Scientist: The target is an antibiotic biosynthesis monooxygenase from Streptomyces: MSIQPIPAFEPPYVMAVFSNVRTADDSGYPDTLARMKEIVQGNPGYLGYESARTPDGLGITVAYFRDHESLTAWREDLEHQAAMKQGRNDWYESYTLHVATVERSHGFVRNG

The starting binder is: SMAGKSEEELERELRKVDKELDELLANKKLVKENPELFEELFMAVMQAESMLNVLESSKSPKTREIAKKNMAVYIEQAREVVKELQERAAQ

Modelled complex:
Amino acid sequence: MSIQPIPAFEPPYVMAVFSNVRTADDSGYPDTLARMKEIVQGNPGYLGYESARTPDGLGITVAYFRDHESLTAWREDLEHQAAMKQGRNDWYESYTLHVATVERSHGFVRNG
Amino acid sequence: SMAGKSEEELERELRKVDKELDELLANKKLVKENPELFEELFMAVMQAESMLNVLESSKSPKTREIAKKNMAVYIEQAREVVKELQERAAQ
């Protein structure tokens, strides 16, 4: 069975979209993974996560949260903020972060 | 395999691979030597957790069916990578 996109959640919900280009230096990557896992899993409003990277290195990650309070709790995590600062300086050539409310969503799966 | 398991069983299997990922991540040498496998395992566990969140929040039968199928796939992927990493750690 092939993978499907994450199903649409029931609006309203919020999302953070992180677009990035990584540096060639991946020292410290192991500690970053463990910290990212802890930050996300410690947030009870975390809904979902999807990520993809193009062959030329553009990465796009979308993290979904139940509401703004859950997103605020995530943003207040000092370890996440430190990881983003370190990622900007150590792991990323560039990035943008967008925070948005999802007002509408729907999905489709082709029936064969 | 994970196909056909109940939602409760899939959740238990997810908690198991999630704990195994924590244990494997504590082995810094193993992570350094196997970065691609760890990225694969991390992604599979996070995606499976996303599917569980969908099951807990959606009443749509079609959405729930998709989430359950995806969850099973991600858990199976995670189990295979855990097995490989545990074998490498034991050599």
């Amino acid at each position: 069975m092939s993978i499907q996109p994450i199903p649409a959640f029931e609006p309203p919900y919020v999302m953070a979209v992180f677009s990035n280009v990584r540096t060639a230096d991946d020292s410290g990557y192991p500690d970053t993974l463990a910290r990212m896992k802890e930050i996300v899993q410690g947030n009870p409003g975390y809904l979902g996560y999807e990520s993809a990277r193009t062959p030329d290195g553009l990465g796009i990650t979308v993290a979904y949260f139940r509401d703004h309070e859950s997103l605020t709790a995530w943003r207040e995590d000092l370890e996440h903020q430190a990881a983003m600062k370190q990622g900007r300086n150590d792991w990323y050539e560039s990035y943008t972060l967008h925070v948005a409310t999802v007002e509408r969503s729907h999905g489709f799966v082709r029936n064969g | 395999s994970m196909a056909g398991k109940s939602e409760e069983e899939l959740e238990r299997e997810l908690r198991k691979v999630d704990k195994e990922l924590d244990e494997l991540l504590a082995n810094k040498k193993l992570v350094k030597e196997n970065p691609e496998l760890f990225e694969e395992l991390f992604m599979a566990v996070m995606q499976a957790e996303s599917m569980l969140n969908v099951l807990e929040s959606s009443k749509s039968p079609k959405t729930r069916e998709i989430a359950k199928k995806n969850m099973a796939v991600y858990i199976e992927q995670a189990r295979e990578v855990v097995k490989e990493l545990q074998e490498r750690a034991a050599q």

Colleague: The structures and outcomes we discuss are all computed predictions, unverified by experiment.

Scientist: Compare Asp18Val, in the binder's first helix, with the starting design, where Asp18 has no reliable contacts. Which binds more tightly?

Colleague: The starting design is predicted to, and remains the incumbent. Neither docks convincingly, so contacts cannot explain the difference.

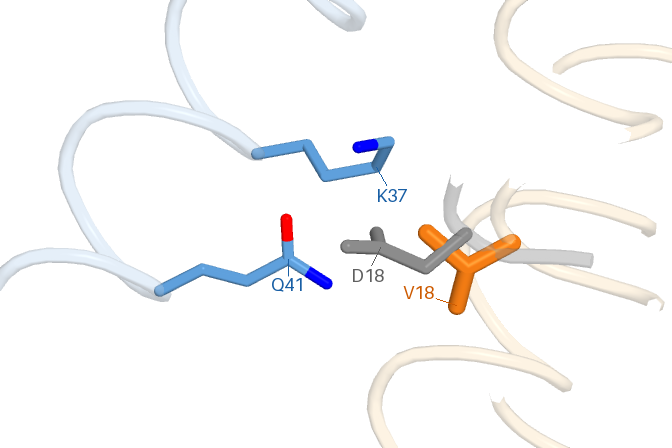
Asp18Val near target Lys37 and Gln41, with the old side chain gray, the new one orange and target residues blue. Only one of the repeated predictions is pictured each time, with dashes for its possible hydrogen bonds; the text counts only contacts that most of the models share.

Scientist: Can you help me understand how Thr63Asp, in helix 4, affects recognition? Thr63 has no dependable contacts either.

Colleague: Predicted recognition improves greatly, making this the incumbent. The binder now has a defined pose, with Asp63 against target Phe9 and Glu10 and hydrogen-bonded to the Glu10 backbone. That bond may anchor the target's N-terminal loop despite the neighboring negative charges.

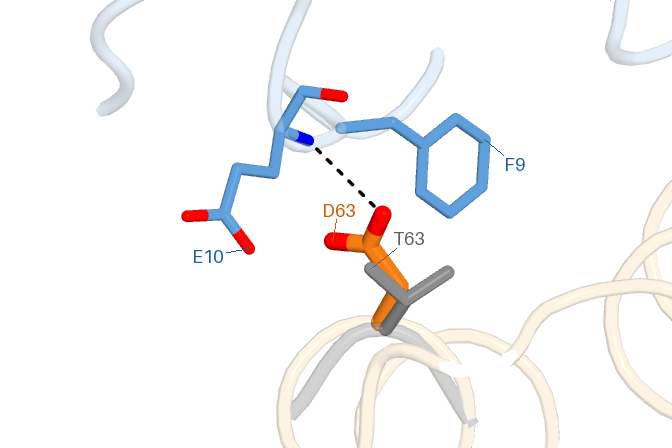
Thr63Asp by target Phe9 and Glu10, with the old binder laid onto the new pose.

Scientist: Would Leu21Gln/Ser57Ile hurt the grip? Leu21 in helix 1 rests on target Lys37, and Ser57 in helix 3 grazes target Arg66.

Colleague: Yes, modelled binding weakens sharply. Gln21 still meets Lys37 and Ile57 reaches Arg66, but other binder contacts with target Leu33, Ala34 and Lys37 disappear. The fit against that helix may be disturbed, by either mutation or both.

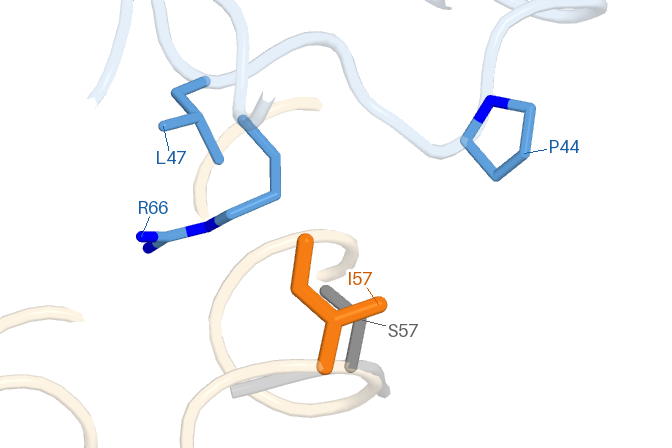
Ser57Ile near target Pro44, Leu47 and Arg66.

Scientist: Is Gln47Ile/Gln77Met likely to be harmful? Gln47 in helix 3 hydrogen-bonds to target Tyr46 and the Tyr49 backbone; Gln77 in helix 4 skims target Met1 and Ser2.

Colleague: Yes, it is predicted to be very harmful. Ile47 lies against target Ile6 and Tyr49, while Met77 only brushes target Ile3. Isoleucine's side chain cannot hydrogen-bond, a plausible cause, though the mutations are not separated.

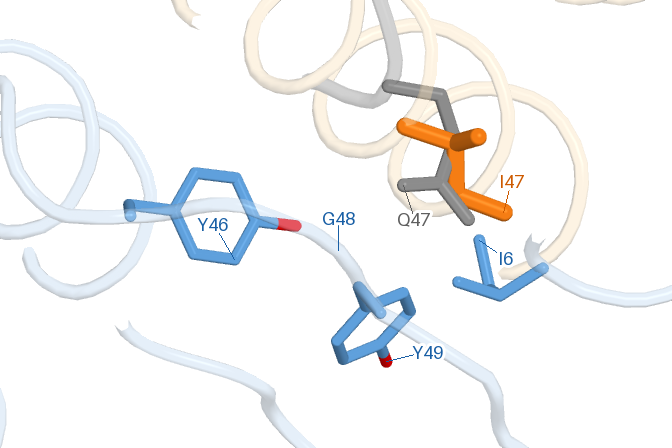
Gln47Ile with target Ile6, Tyr46, Gly48 and Tyr49.

Scientist: Evaluate Ser50Leu/Ser60Arg. Ser50 in helix 3 sits against target Tyr46 and Leu47, and Ser60, in a loop, hydrogen-bonds to target Glu10.

Colleague: It probably underperforms the incumbent. Leu50 reaches target Val40, Tyr46, Gly48 and Tyr49, but helix 1 loses its links to target Lys37 and Gln41. Arg60 trades its hydrogen bond for a place beside positively charged target Arg66. Crowding or repulsion could be responsible.

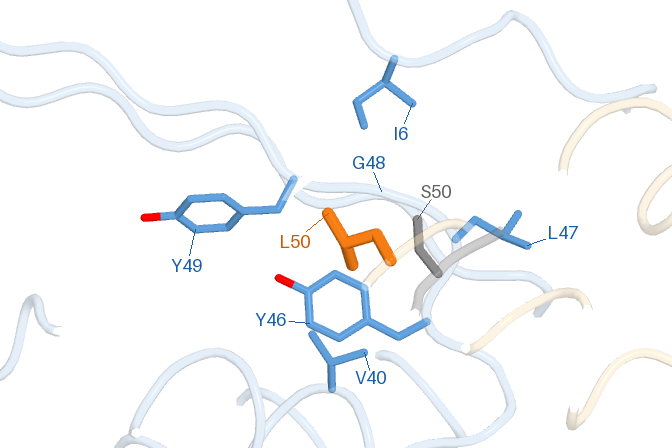
Ser50Leu among target Val40, Tyr46, Leu47, Gly48 and Tyr49.

Scientist: Leu25 in helix 1 brushes target Ala34. Asn53 in helix 3 touches target Pro44 and hydrogen-bonds to the Asn43 and Tyr46 backbones. Which binds more tightly, Leu25Ala/Asn53Tyr or the incumbent?

Colleague: The incumbent, by a wide predicted margin. The mutant has no credible pose. Tyrosine probably cannot reproduce the compact amide's backbone bonds, although trimming Leu25 may contribute.

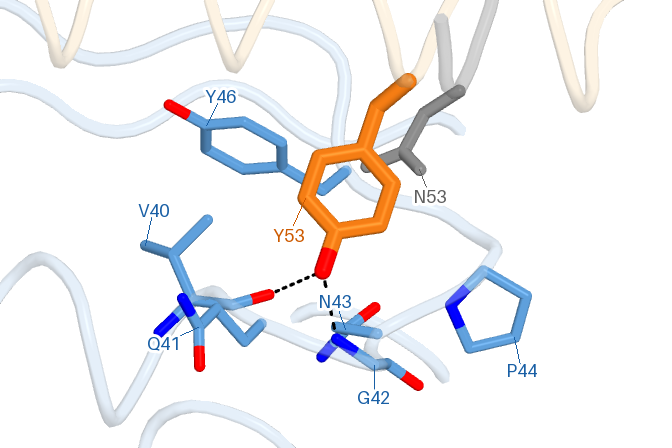
Asn53Tyr near target Asn43, Pro44 and Tyr46.

Scientist: What does Asn53Leu/Val54Glu do to recognition? Asn53 has those same backbone bonds, and its neighbor Val54 leans on target Phe9.

Colleague: Predicted recognition suffers badly, and the pose again becomes uncertain. Leucine removes the amide, while glutamate puts charge where an aromatic ring was covered. Both mutants lacking Asn53 fare poorly, suggesting it matters, but neither isolates it.

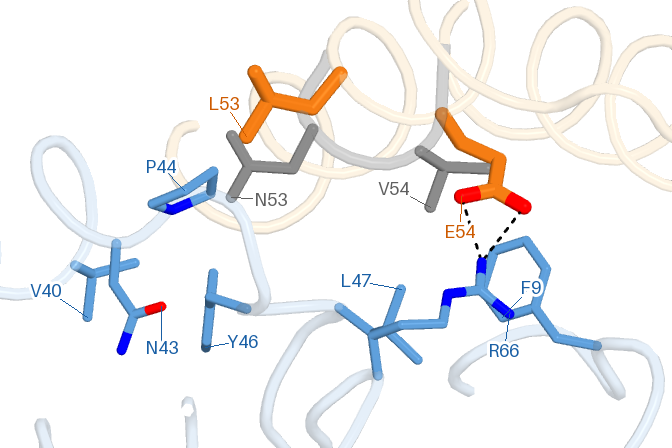
Asn53Leu/Val54Glu near target Phe9, Asn43, Pro44 and Tyr46.

Scientist: Would Met46Lys/Glu80Met weaken the hold? Met46 in helix 3 nestles against target Met36, Lys37 and Tyr49; Glu80 in helix 4 hardly reaches target Met1.

Colleague: Yes, severely in the prediction, with no reliable docking left. I suspect Lys46, which brings positive charge to a largely hydrophobic patch beside Lys37, though Met80 could share the blame.

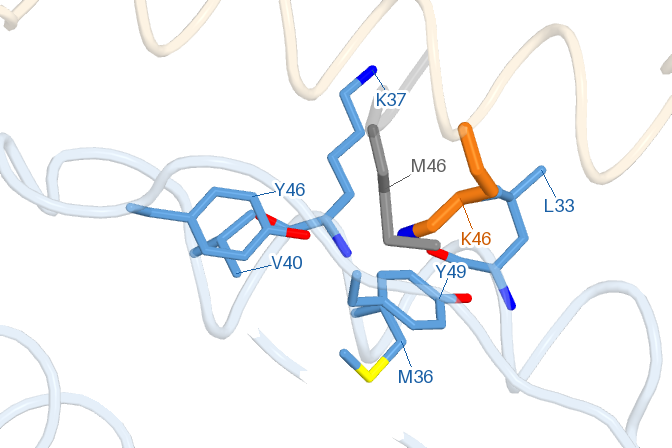
Met46Lys near target Met36, Lys37, Val40 and Tyr49.

Scientist: Is Gln47Asn/Ile66Leu likely to be harmful? Gln47 bonds to target Tyr46 and the Tyr49 backbone, and Ile66 in helix 4 rests on target Pro7.

Colleague: No, it is likely beneficial, and becomes the incumbent. Asn47 keeps the backbone bond and touches target Ile6, while Leu66 stays on Pro7. Binder Phe42 gains contact with target Met36 and Tyr49. The shorter amide may seat helix 3 better, but the credit belongs to the pair.

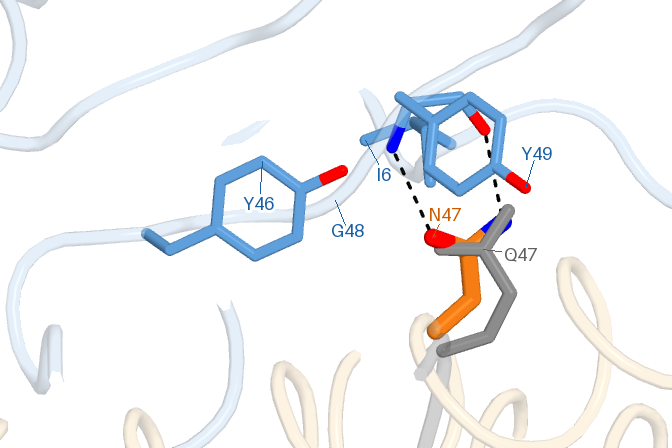
Gln47Asn with target Ile6, Tyr46 and Tyr49.

Scientist: How does Met43Gln measure up? Met43 in helix 3 lies across target Tyr49 and Glu50.

Colleague: It probably matches the incumbent, which stays. Gln43 still touches Tyr49 and forms a hydrogen bond with it involving the backbone, perhaps offsetting the lost Glu50 contact.

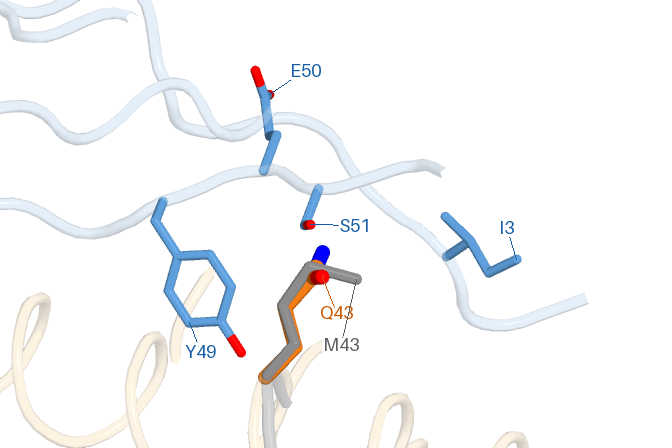
Met43Gln near target Tyr49, Glu50 and Ser51.

Scientist: Asp18 now forms a salt bridge with target Lys37 and a hydrogen bond with target Gln41, which Glu49 in helix 3 just grazes. Which binds more tightly, Asp18Ser/Glu49Leu or the incumbent?

Colleague: The mutant is predicted to, and takes over. Ser18 hydrogen-bonds to Lys37, and Leu49 settles against Lys37 and Gln41. Binder Asn53 gains bonds to the target's Val40 and Asn43 backbones. Covering the hydrocarbon stems of those long side chains may outweigh the salt bridge, though neither mutation is tested alone.

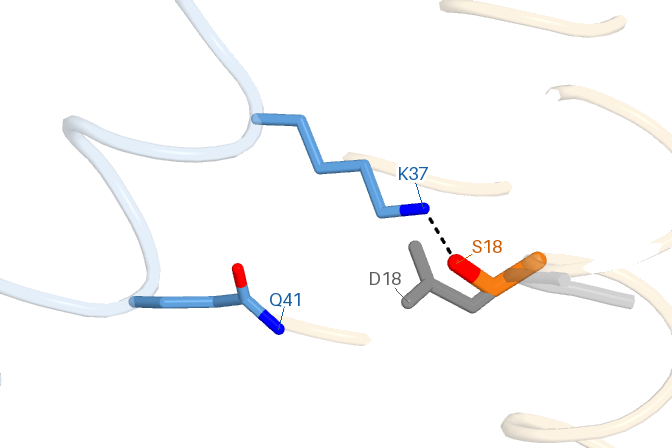
Asp18Ser beside target Lys37 and Gln41.

Scientist: Help me understand the effect of Phe42Met. Phe42 in helix 3 contacts target Leu33 and Met36.

Colleague: Predicted recognition is essentially the same, so Phe42 stays. Met42 retains only Leu33, suggesting that a hydrophobic side chain suffices here without a ring.

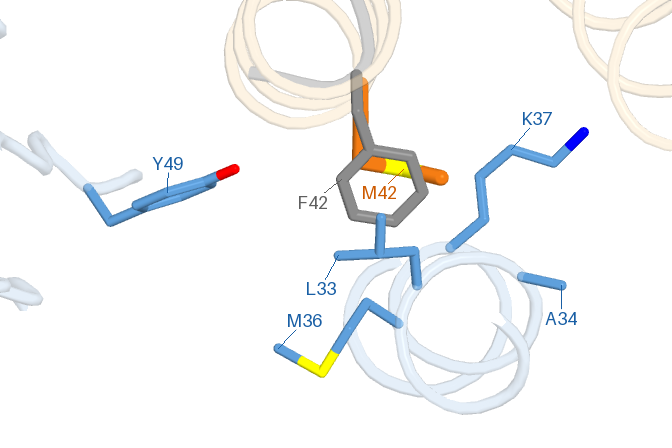
Phe42Met near target Leu33 and Met36.

Scientist: Would Ala67Leu/Tyr74Ala, both in helix 4, hurt the grip? Ala67 skims target Phe9; Tyr74 lies on target Gln4 and hydrogen-bonds to the Gln4 and Pro5 backbones.

Colleague: Yes, the computed loss is large. Ala74 makes no lasting contact. Leu67 presses on Phe9, but binder Met51, Val54 and Asp63 all lose that ring. Both the missing tyrosine and the added bulk may unsettle the target's N-terminal loop.

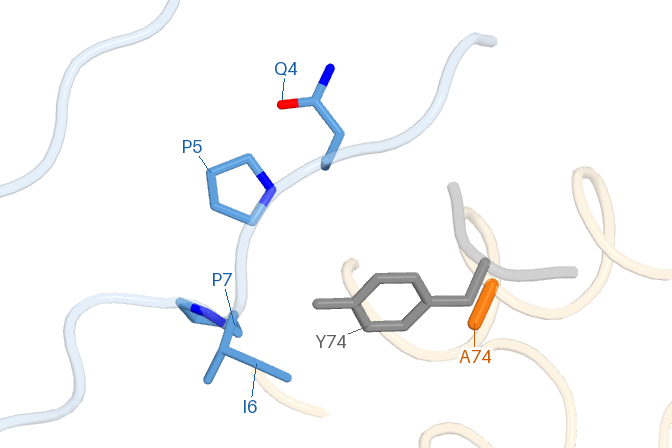
Tyr74Ala beside target Gln4, Pro5, Ile6 and Pro7.

Scientist: Is Glu40Gln/Lys69Trp likely to do harm? Glu40 in helix 3 brushes target Met1 and Ile3, and Lys69 in helix 4 hydrogen-bonds to the backbone of target Gly112.

Colleague: No, it is likely neutral, and is not kept. Gln40 remains marginal. Trp69 lies against target Gln4 and Val109, while binder Asn70 loses its bond to Gln4. New packing may simply balance lost hydrogen bonds.

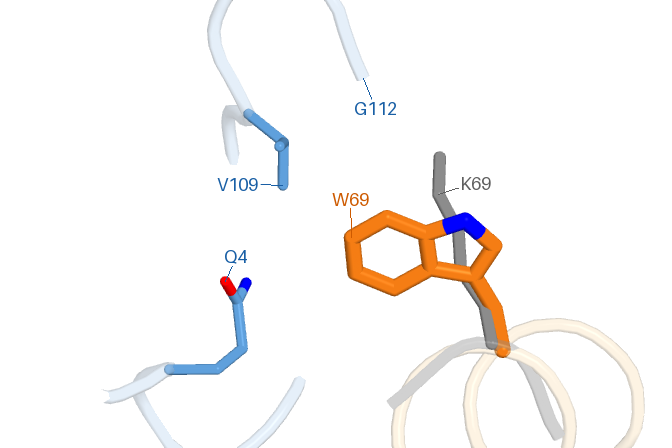
Lys69Trp with target Gln4, Val109 and Gly112.

Scientist: Evaluate Asn47Asp. Asn47 touches target Ile6 and bonds to the target's Tyr49 backbone.

Colleague: It probably underperforms the incumbent. Asp47 keeps both contacts, though binder Asn53 loses its bond to target Val40 and binder Gln77 leaves target Ile3. With shape nearly unchanged, the likely cost is burying a charge.

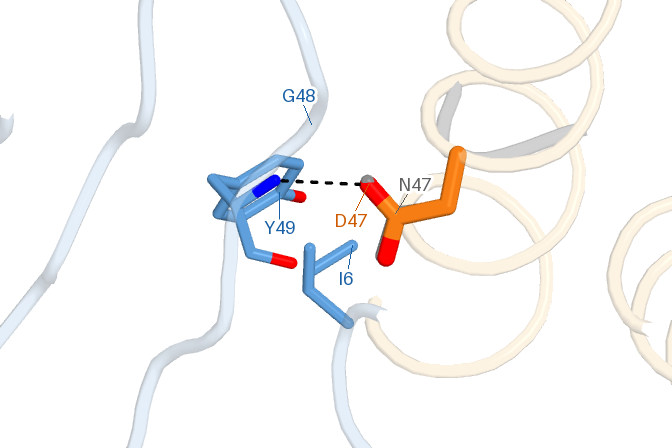
Asn47Asp with target Ile6, Gly48 and Tyr49.

Scientist: Gln77 rests on target Ser2 and Ile3. Which binds more tightly, Gln77Phe or the incumbent?

Colleague: Neither; they look equivalent in the prediction, so Gln77 stays. Phe77 adds target Met1, but binder Asn70 loses its bond to target Gln4. Covering a presumably mobile chain end may earn little.

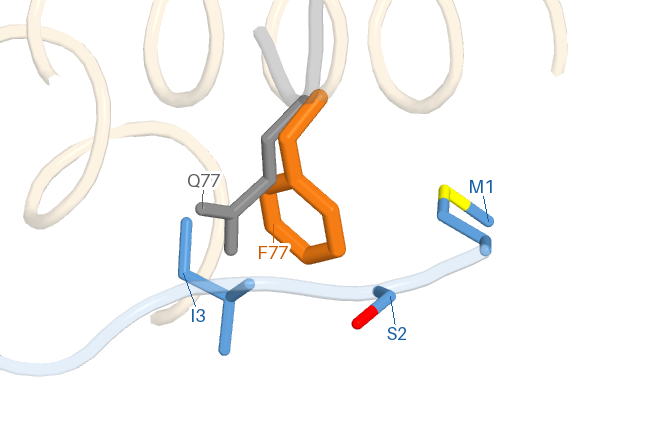
Gln77Phe by target Met1, Ser2 and Ile3.

Scientist: How does Ser50Gly affect recognition? Ser50 touches target Tyr46 and Leu47 and hydrogen-bonds to the target's Gly48 backbone.

Colleague: Predicted recognition improves, giving a new incumbent. Gly50 makes only glancing contact, but binder Leu25 and Val31 reach target Pro30, and binder Phe42 meets target Tyr49. Removing the side chain may let helix 3 settle against the target's strand, which also fits the poorer showing of the mutant containing Leu50.

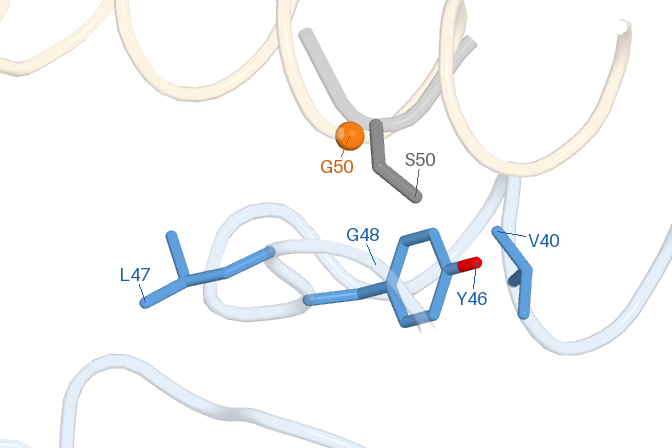
Ser50Gly near target Tyr46, Leu47 and Gly48.

Scientist: Would Ala67Met hurt the grip? Ala67 now sits against target Phe9.

Colleague: Yes, it is expected to weaken binding. Met67 reaches target Pro7 as well as Phe9, but binder Asp63 loses Phe9, as it does in the mutant containing Leu67. There seems to be little room for a larger side chain.

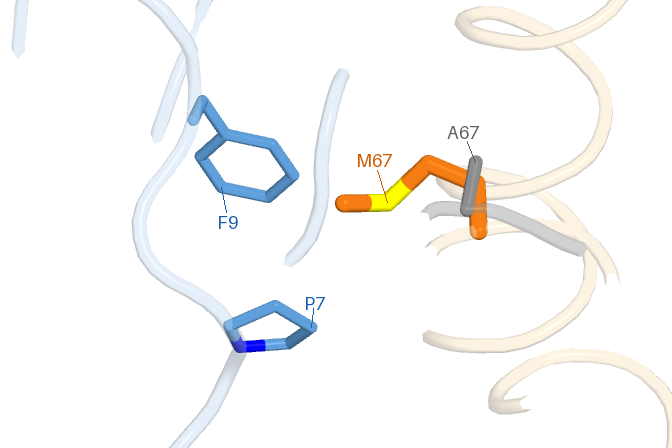
Ala67Met against target Pro7 and Phe9.

Scientist: Is Leu21Tyr/Met43Phe likely to be harmful? Leu21 just brushes target Lys37, and Met43 lies on target Tyr49 and Ser51.

Colleague: No, it is likely neutral, so the incumbent stands. Tyr21 leans on Lys37 and bonds to the target's Leu33 backbone, while Phe43 touches target Ile3, Tyr49 and Glu50. The contacts do not explain why these additions bring no gain.

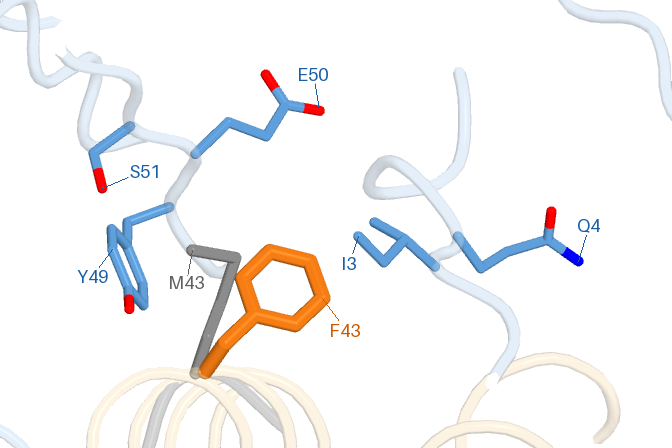
Met43Phe near target Ile3, Tyr49, Glu50 and Ser51.

Scientist: Which design is best overall?

Colleague: The one carrying Asp18Ser/Gln47Asn/Glu49Leu/Ser50Gly/Thr63Asp/Ile66Leu, which has a confident modelled interface and is predicted to bind far better than the start: SMAGKSEEELERELRKVSKELDELLANKKLVKENPELFEELFMAVMNALGMLNVLESSKSPKDRELAKKNMAVYIEQAREVVKELQERAAQ

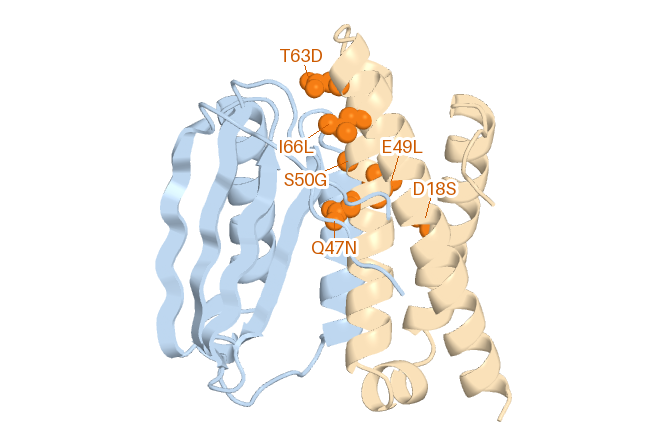
The final complex, with the target pale blue, the binder pale orange and side chains differing from the start as orange spheres.

Scientist: What does this target want from a binder?

Colleague: The predictions favor a close fit with well-placed hydrogen bonds to the target's backbone. Along the target's N-terminal loop, they favor binder Asp63 at Glu10, whose introduction brings the largest gain, and Tyr74 at Gln4 and Pro5. Binder Met51, Val54, Leu66 and a small Ala67 supply nonpolar cover for target Pro7 and Phe9.

Against the target's helix and strand, they favor hydrophobic residues at binder positions 42, 46 and 49, neutral amides at 47 and 53, and glycine at 50. Binder Ser18 and Asp22 provide polar partners for target Lys37. Binder positions 43 and 77 accept polar or hydrophobic side chains.

The predictions argue against charge at 47 and bulk at 67. Less certainly, since those mutations come in pairs, they discourage charge at 46 or 54, bulk at 50, and giving up the hydrogen bonds at 47, 53 or 74. Extra contacts alone do not reliably improve predicted binding.